# Tuning a nanobody against a VOC family protein

The target is a VOC family protein from Alteromonadaceae: MFVNARHTGIVVNNIENSVDFYQRLGFVIENQDIEIGTFIDQVTGYKNAKLEWVKLRLGDGFLLELLKYHSHPADIVEGNAPANKQGCSHIAFSVLDSQLACDLILALGGSLVNQPALAPNGKVKVAYCYDPEGVLLEIVEEIK

The starting binder is a nanobody, numbered sequentially rather than by an antibody scheme: EVQLVESGGGLVQAGGSLRLSCVASGITISNDVMAWYRQPPGNERDWVATIMGSKLKYADSVKGRFTVSRDNAKNTLYLQMNSLEPEDTATYYCWDVDNNIWGQGTLVTVSS

Modelled complex:
Amino acid sequence: MFVNARHTGIVVNNIENSVDFYQRLGFVIENQDIEIGTFIDQVTGYKNAKLEWVKLRLGDGFLLELLKYHSHPADIVEGNAPANKQGCSHIAFSVLDSQLACDLILALGGSLVNQPALAPNGKVKVAYCYDPEGVLLEIVEEIK
Amino acid sequence: EVQLVESGGGLVQAGGSLRLSCVASGITISNDVMAWYRQPPGNERDWVATIMGSKLKYADSVKGRFTVSRDNAKNTLYLQMNSLEPEDTATYYCWDVDNNIWGQGTLVTVSS
Repeated sequence: MFVNARHTGIVVNNIENSVDFYQRLGFVIENQDIEIGTFIDQVTGYKNAKLEWVKLRLGDGFLLELLKYHSHPADIVEGNAPANKQGCSHIAFSVLDSQLACDLILALGGSLVNQPALAPNGKVKVAYCYDPEGVLLEIVEEIK
Repeated sequence: EVQLVESGGGLVQAGGSLRLSCVASGITISNDVMAWYRQPPGNERDWVATIMGSKLKYADSVKGRFTVSRDNAKNTLYLQMNSLEPEDTATYYCWDVDNNIWGQGTLVTVSS
């Protein structure tokens, strides 16, 4: 009995830098906490977990959760996640100006796969890019 | 009128130095995220450097050679470019990221 999608979570190594990055894309912090205790141990399956999380909202609805495991740090991932990596691939954003969005991501410490490309139907421009930790993002501008 | 005006470009030999200035008028840039971009002839623009609060970030191609700084009293952003190479030849633009305002650009030509 599933009601709706609640949020997307991503695990990060530098949560302060990631919060700053997404805030400058227009996200606003909604909630945050550092959890320790039996509840979070049961939820995560780790013993003596120390989990920091920040929930960020964009516009009227999209909720992103950034997570840092202080007690059980994630393995260091070298490089950017390739677009064909199996599993949860990317987060997509609708933007007003795809070139400007890519310039902003780059100026803030992200990177680009390529510059925005016009779809064959002429209705969207699309780019793949990365946040500062190599999380794949998609930028979509609807052409009016 | 709000504008950013770059200056300090010109012709320089490889190994030389230049200092670019970006003077803001109509806005105060002291708390803004500011960036330098460059557009080589016939190519797309490339990110060069960002100043964000006390944090400075550089493209790998310029790290160690270029320094971005800001003089709040003069409402001016600077790019100090040392050890210039022919590949640094481009029109350099400053960008107020927070207000989305671009300068007109200043041409830097590095001869071998």

The site is mostly helical. Target L100, L104, L106, A107 and L108 form a nonpolar patch, with charged D20, R24 and D103 nearby and G109 in the adjoining loop. The nanobody meets it with both its CDR loops and its framework. All structures and binding effects here come from computation, not measurement.

Each mutant is built on, and compared with, the best design so far, called the template.

## 1. N31G/D32S/M52Q

In CDR1, N31 and D32 make no steady target contact, while M52 in CDR2 grazes target D20, R24 and L108. Could N31G/D32S/M52Q boost affinity?

Yes, predicted binding improves, and this mutant becomes the template. Q52 hydrogen-bonds to target D20, while G31 and S32 make no lasting contact. An amide probably suits this charged spot better than methionine, though the three substitutions were not tested separately.

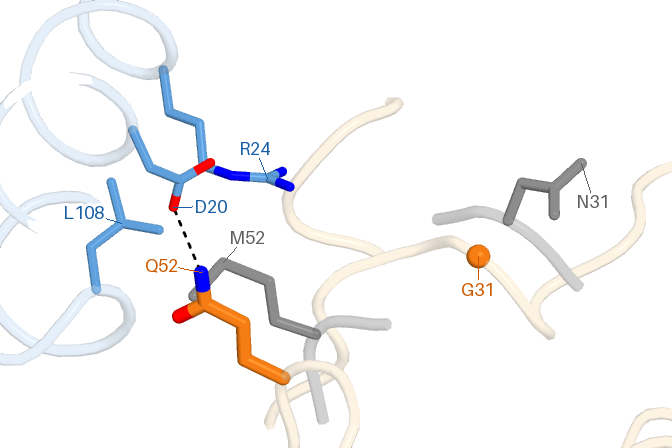
M52Q and N31G with target D20, R24 and L108; old side chains are gray, new ones orange and target residues blue. These views use one predicted model apiece and draw its polar contacts as dashes; the text goes by what most predictions agree on, which may be fewer bonds.

## 2. T50W/K57N/D98Y

Binder T50 packs against target A107 and hydrogen-bonds to its backbone, K57 rests on target G109, and D98 forms a salt bridge with target R24. Is T50W/K57N/D98Y a tighter or looser binder than the template?

Far looser, by prediction, with no reliable binding pose. Tryptophan may be too large for threonine's place, and tyrosine cannot replace the charge pair.

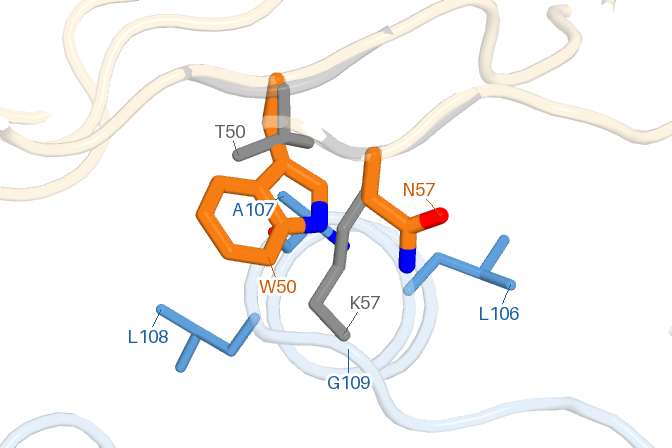
T50W and K57N, overlaid on the template's pose beside target L106 through G109.

## 3. T50I/K57Y/D98Y

The same binder residues change, again at the contacts with target A107, G109 and R24. Does T50I/K57Y/D98Y retain, exceed or fall short of the template's binding?

It is predicted to fall far short, with no convincing placement. Isoleucine is branched like threonine but lacks its hydroxyl. D98Y also recurs, so either lost polar contact could be responsible, as could Y57.

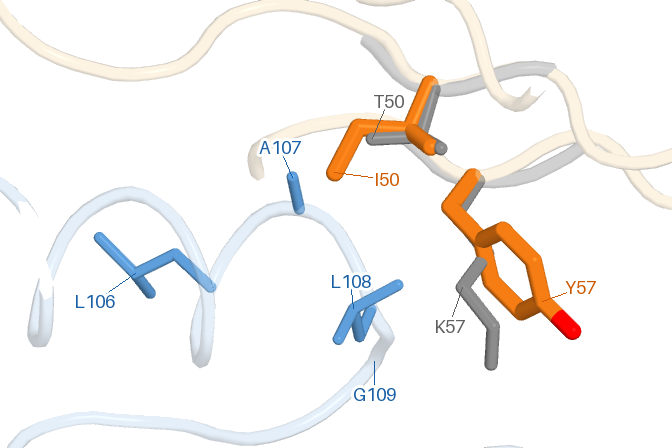
K57Y and T50I in the template's pose, with target L106 through G109.

## 4. T28D

T28 sits in CDR1 and has no stable contact with the target. How would T28D change the interaction?

Modelled binding stays about level, so the template keeps T28. D28 makes no steady contact either, which probably explains why the added charge matters so little.

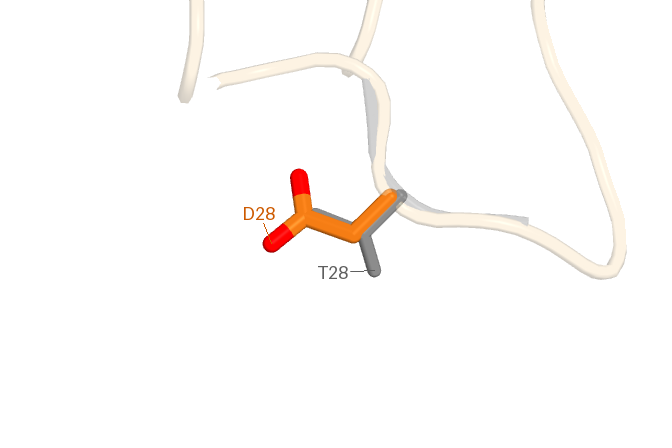
T28D, with no target residue close enough to draw.

## 5. T50G/D98Y/N100H

Binder T50 holds target A107, while in CDR3, D98 pairs with target R24 and N100 brushes target L100. Is T50G/D98Y/N100H worse at binding than the template?

Yes, it is predicted to be much worse, and its pose is uncertain. Glycine removes the side chain that met A107, and tyrosine removes the charge facing R24. Both losses plausibly hurt, and the histidine's effect cannot be separated from them.

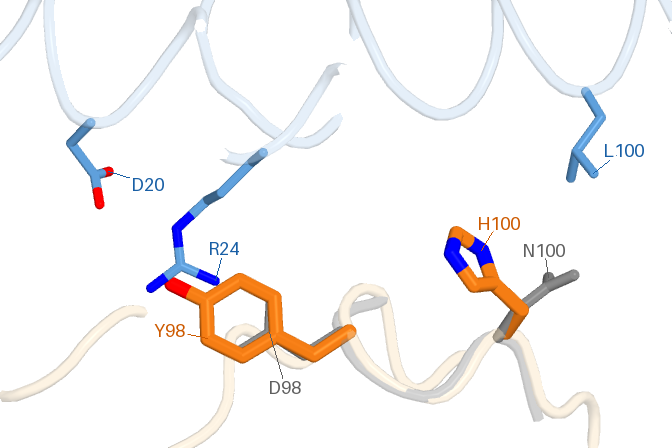
D98Y and N100H, overlaid on the template's pose with target D20, R24 and L100.

## 6. V33W/K55P/V97I

In the template, V33 packs against target R24, K55 hydrogen-bonds to target N17, and V97 skims target L104, A107 and L108. Could V33W/K55P/V97I improve binding?

No, computed binding drops sharply, and no dependable pose emerges. Tryptophan may crowd R24, while proline cannot donate a hydrogen bond and may reshape CDR2.

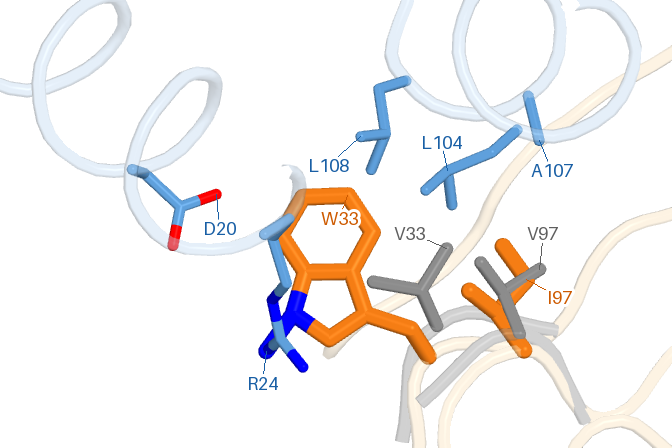
V33W and V97I with target D20, R24, L104, A107 and L108.

## 7. A35G/T50V/W95Y

Binder A35 lightly touches target A107, which T50 hydrogen-bonds to, and W95 in CDR3 spreads across target L100, D103, L104 and A107. Does A35G/T50V/W95Y bind more tightly or more loosely?

Much more loosely in the model, with no clear docking position. Smaller side chains at 35 and 95 probably cover less of the helix, and valine keeps threonine's shape without its hydrogen bond.

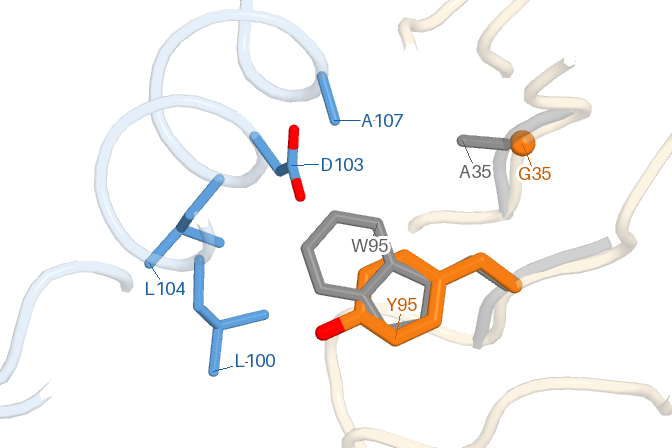
W95Y and A35G in the template's pose, with target L100, D103, L104 and A107.

## 8. A35R

Only A35 changes here, the small CDR1 residue that just reaches target A107. Does A35R match the template's binding, exceed it or fall short?

It falls far short in the prediction, with no trustworthy pose. A light contact need not mean spare room: a long, charged arginine probably cannot fit against this nonpolar stretch of helix.

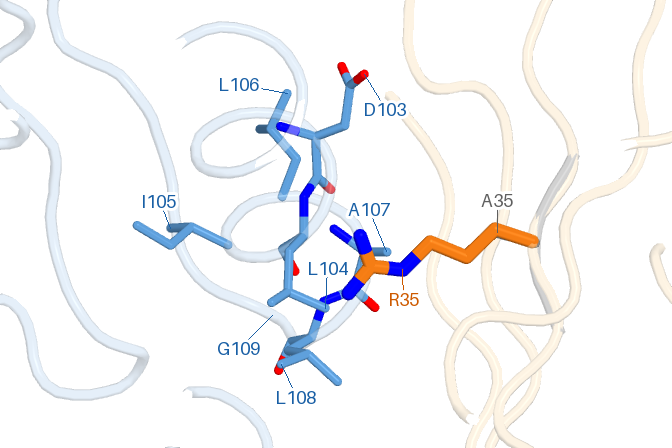
A35R, overlaid on the template's pose with target D103 through G109.

## 9. A35E/T50G/D98E

Binder A35 and T50 both meet target A107, and D98 bridges to target R24. What would A35E/T50G/D98E do to the interaction?

It is expected to weaken it greatly, leaving the pose unresolved. D98E keeps its charge with a longer reach, but A35E may bury an unpaired charge, and T50G strips away a contacting side chain. Whether glutamate alone would work at 98 remains open.

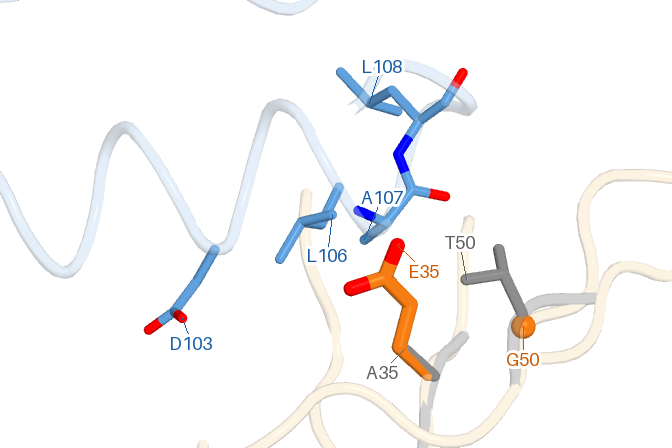
A35E and T50G in the template's pose, with target D103, L106, A107 and L108.

## 10. V33D

V33 in CDR1 lies against target R24. Is V33D a poorer binder than the template?

Yes, far poorer by prediction, and it cannot be placed with confidence. An acid beside arginine might seem attractive, but a salt bridge needs the right geometry. Valine probably supplies nonpolar packing that aspartate cannot.

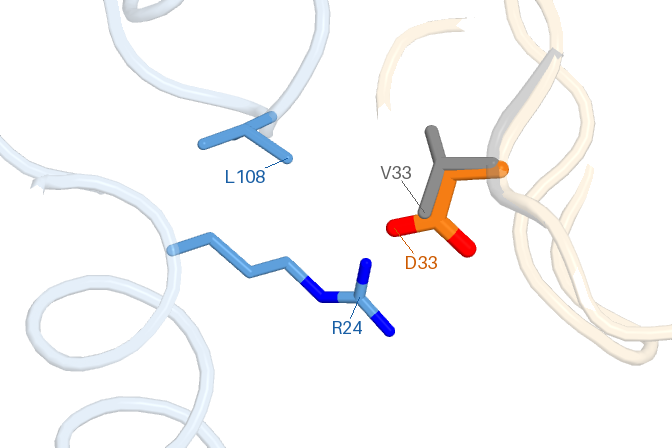
V33D, overlaid on the template's pose with target R24 and L108.

## 11. V33I

Isoleucine adds a single carbon to the same valine that rests on target R24. Could V33I raise affinity?

No, predicted affinity falls steeply, again without a reliable pose. Since both a charged replacement and a slightly larger nonpolar one fare badly, this position seems sensitive to size as well as chemistry.

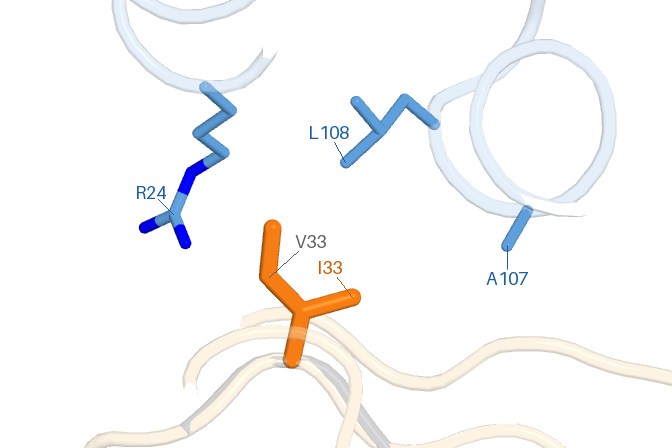
V33I in the template's pose, with target R24, A107 and L108.

## 12. K57R

K57 in CDR2 leans on target G109, just past the end of the helix. Relative to the template, is K57R tighter or looser?

Much tighter, by prediction, and it becomes the new template. R57 keeps the G109 contact, packs against target L108 and hydrogen-bonds to the backbone of target A107. A helix's last turn exposes backbone carbonyls, and arginine's flat, donor-rich tip likely suits them better than lysine's amine.

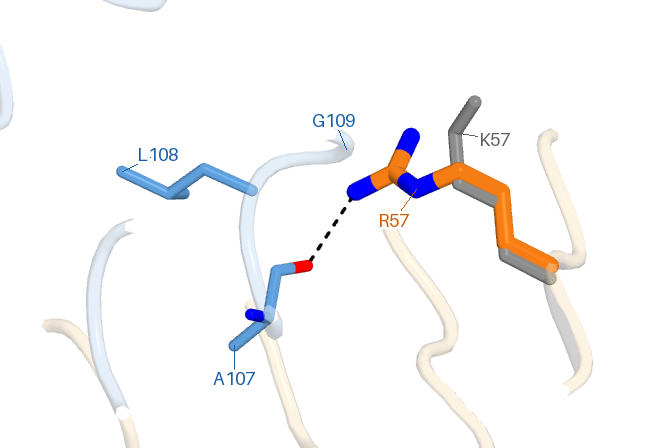
K57R with target A107, L108 and G109.

## 13. A35K/Q52H/W95H

In the new template, A35 grazes target A107, Q52 bonds to target D20, and W95 covers target L100, D103 and L104. Does A35K/Q52H/W95H retain, exceed or fall short of its binding?

Computed binding falls far short, with no credible pose. Lysine may crowd position 35, as arginine seemed to. The histidines may also disturb the D20 bond and offer the leucines less nonpolar surface.

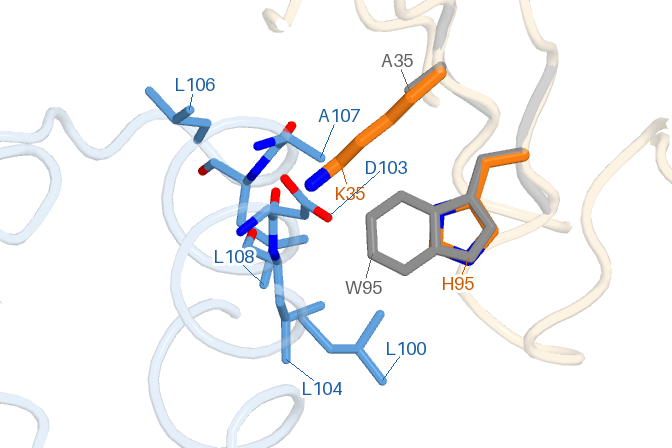
W95H and A35K, overlaid on the template's pose with target L100, D103, L104 and A107.

## 14. A35G/D98N/N100Y

Binder A35 and N100 make glancing contacts with target A107 and L100, respectively, and D98 pairs with target R24. How would A35G/D98N/N100Y affect binding?

It would weaken it severely, the model suggests, and the pose is uncertain. Asparagine has roughly aspartate's shape without its charge, making the salt bridge a likely factor, though the other substitutions may contribute.

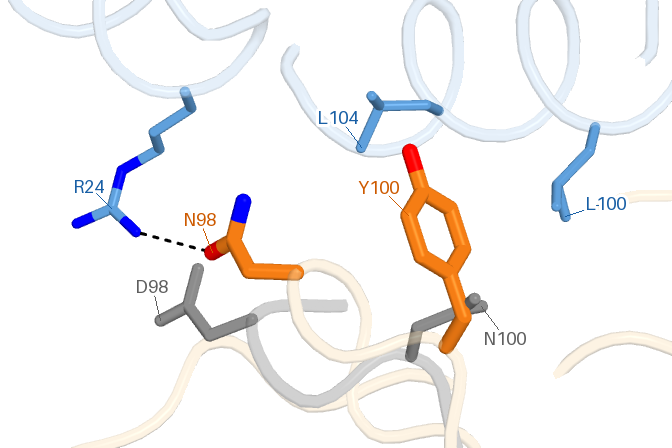
D98N and N100Y with target R24, L100 and L104.

## 15. Q52F/R57Y/N100K

Binder Q52 and R57 hydrogen-bond to target D20 and A107, respectively, while N100 just reaches target L100. Is Q52F/R57Y/N100K worse than the template?

Yes, predicted binding is far worse, with no well-defined placement. Phenylalanine cannot hydrogen-bond to D20, tyrosine may miss arginine's backbone contact, and lysine brings a charge toward a leucine.

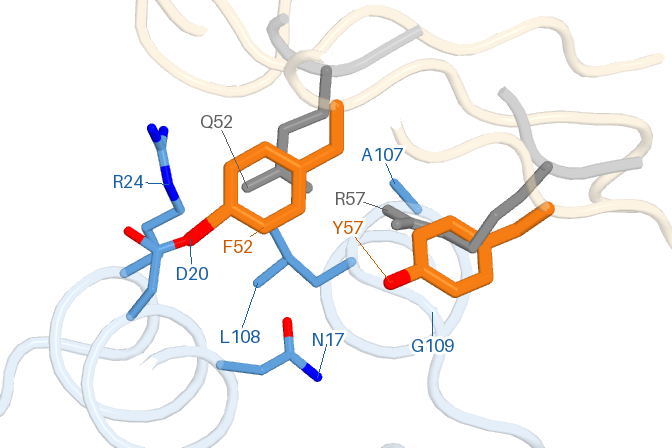
R57Y and Q52F with target D20, R24, A107, L108 and G109.

## 16. Q52A/R57K/V97A

Binder Q52 holds target D20, R57 lies along target A107 through G109, and V97 brushes the nonpolar patch. Could Q52A/R57K/V97A strengthen binding?

No, modelled binding is much weaker, and the pose shifts. A52 only grazes target R24 and L108, and A97 skims target L104. K57 packs against target A107 and bonds to the backbone of target L106.

Binder G31, V33 and Y37 find new contacts, but the framework loses Y37's hydrogen bond and R45's salt bridge to target D103, along with W47's packing against target L106. The gains apparently do not repay the losses.

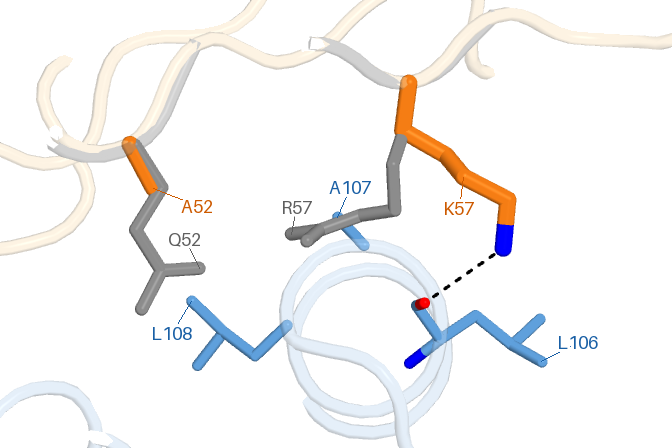
R57K and Q52A with target L106, A107 and L108, the template overlaid on the mutant's pose.

## 17. D98F

This time D98, the salt-bridge partner of target R24, changes alone. Is D98F a tighter or looser binder?

Far looser in the prediction, with no dependable pose. Aromatic rings can stack on arginine, but here that seems no substitute for a compact negative charge. This is the clearest evidence that D98 itself matters.

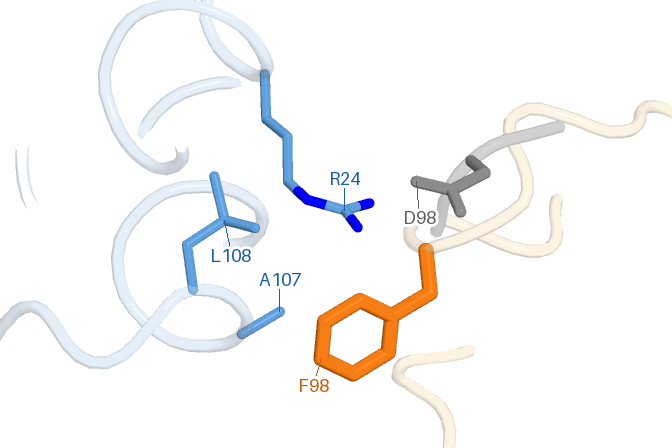
D98F with target R24, A107 and L108.

## 18. T28S/G31S/Q52R

Binder T28 and G31 have no steady target contact, and Q52 hydrogen-bonds to target D20. Does T28S/G31S/Q52R match, exceed or fall short of the template?

Its predicted binding falls short. Neither serine makes a lasting contact. R52 forms a salt bridge with D20 but sits close to the positive target R24, and binder T50 loses its packing against target A107. Repulsion and lost packing probably outweigh the new charge pair.

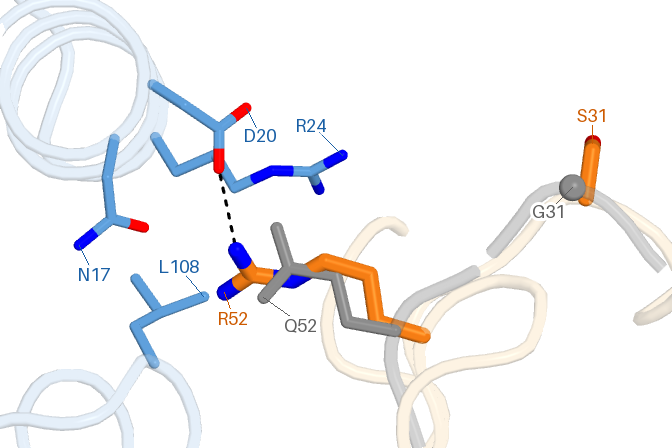
Q52R and G31S with target N17, D20, R24 and L108.

## What this target wants from a binder

The best design carries N31G/D32S/M52Q/K57R: EVQLVESGGGLVQAGGSLRLSCVASGITISGSVMAWYRQPPGNERDWVATIQGSKLRYADSVKGRFTVSRDNAKNTLYLQMNSLEPEDTATYYCWDVDNNIWGQGTLVTVSS

It is predicted to bind far better than the starting nanobody, with moderate confidence in the modelled interface.

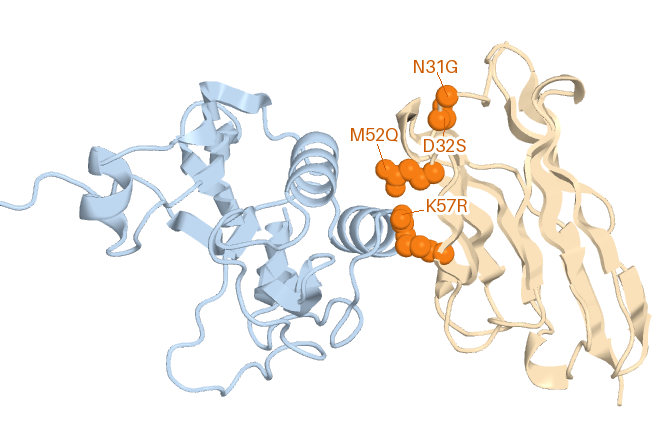
The final complex, with the target pale blue, the binder pale orange and side chains that differ from the start as orange spheres.

Along the target's nonpolar helix, the predictions favor broad packing combined with backbone hydrogen bonds. Binder W95 covers target L100, D103 and L104, while binder T50 and R57 both bond to the backbone of target A107. Arginine at 57 is the one gain traced to a single substitution. Support for a large aromatic at 95 and a small hydroxyl side chain at 50 is less direct, since neither changed alone.

At the charged edge, the predictions favor aspartate at 98 and valine at 33 against target R24, plus a neutral hydrogen-bonding glutamine at 52 facing target D20. Binder K55 adds a hydrogen bond to target N17.

The framework, never varied here, carries contacts too: Y37 and R45 hold target D103, W47 meets target L106, and E44 rests against target Q115.

The predictions argue against long, charged side chains in place of binder A35, extra bulk or an acid at 33, a positive charge at 52, and an aromatic ring at 98. The favored design keeps its small residues where the fit appears tight and uses longer polar ones to reach target D20 and the end of the helix.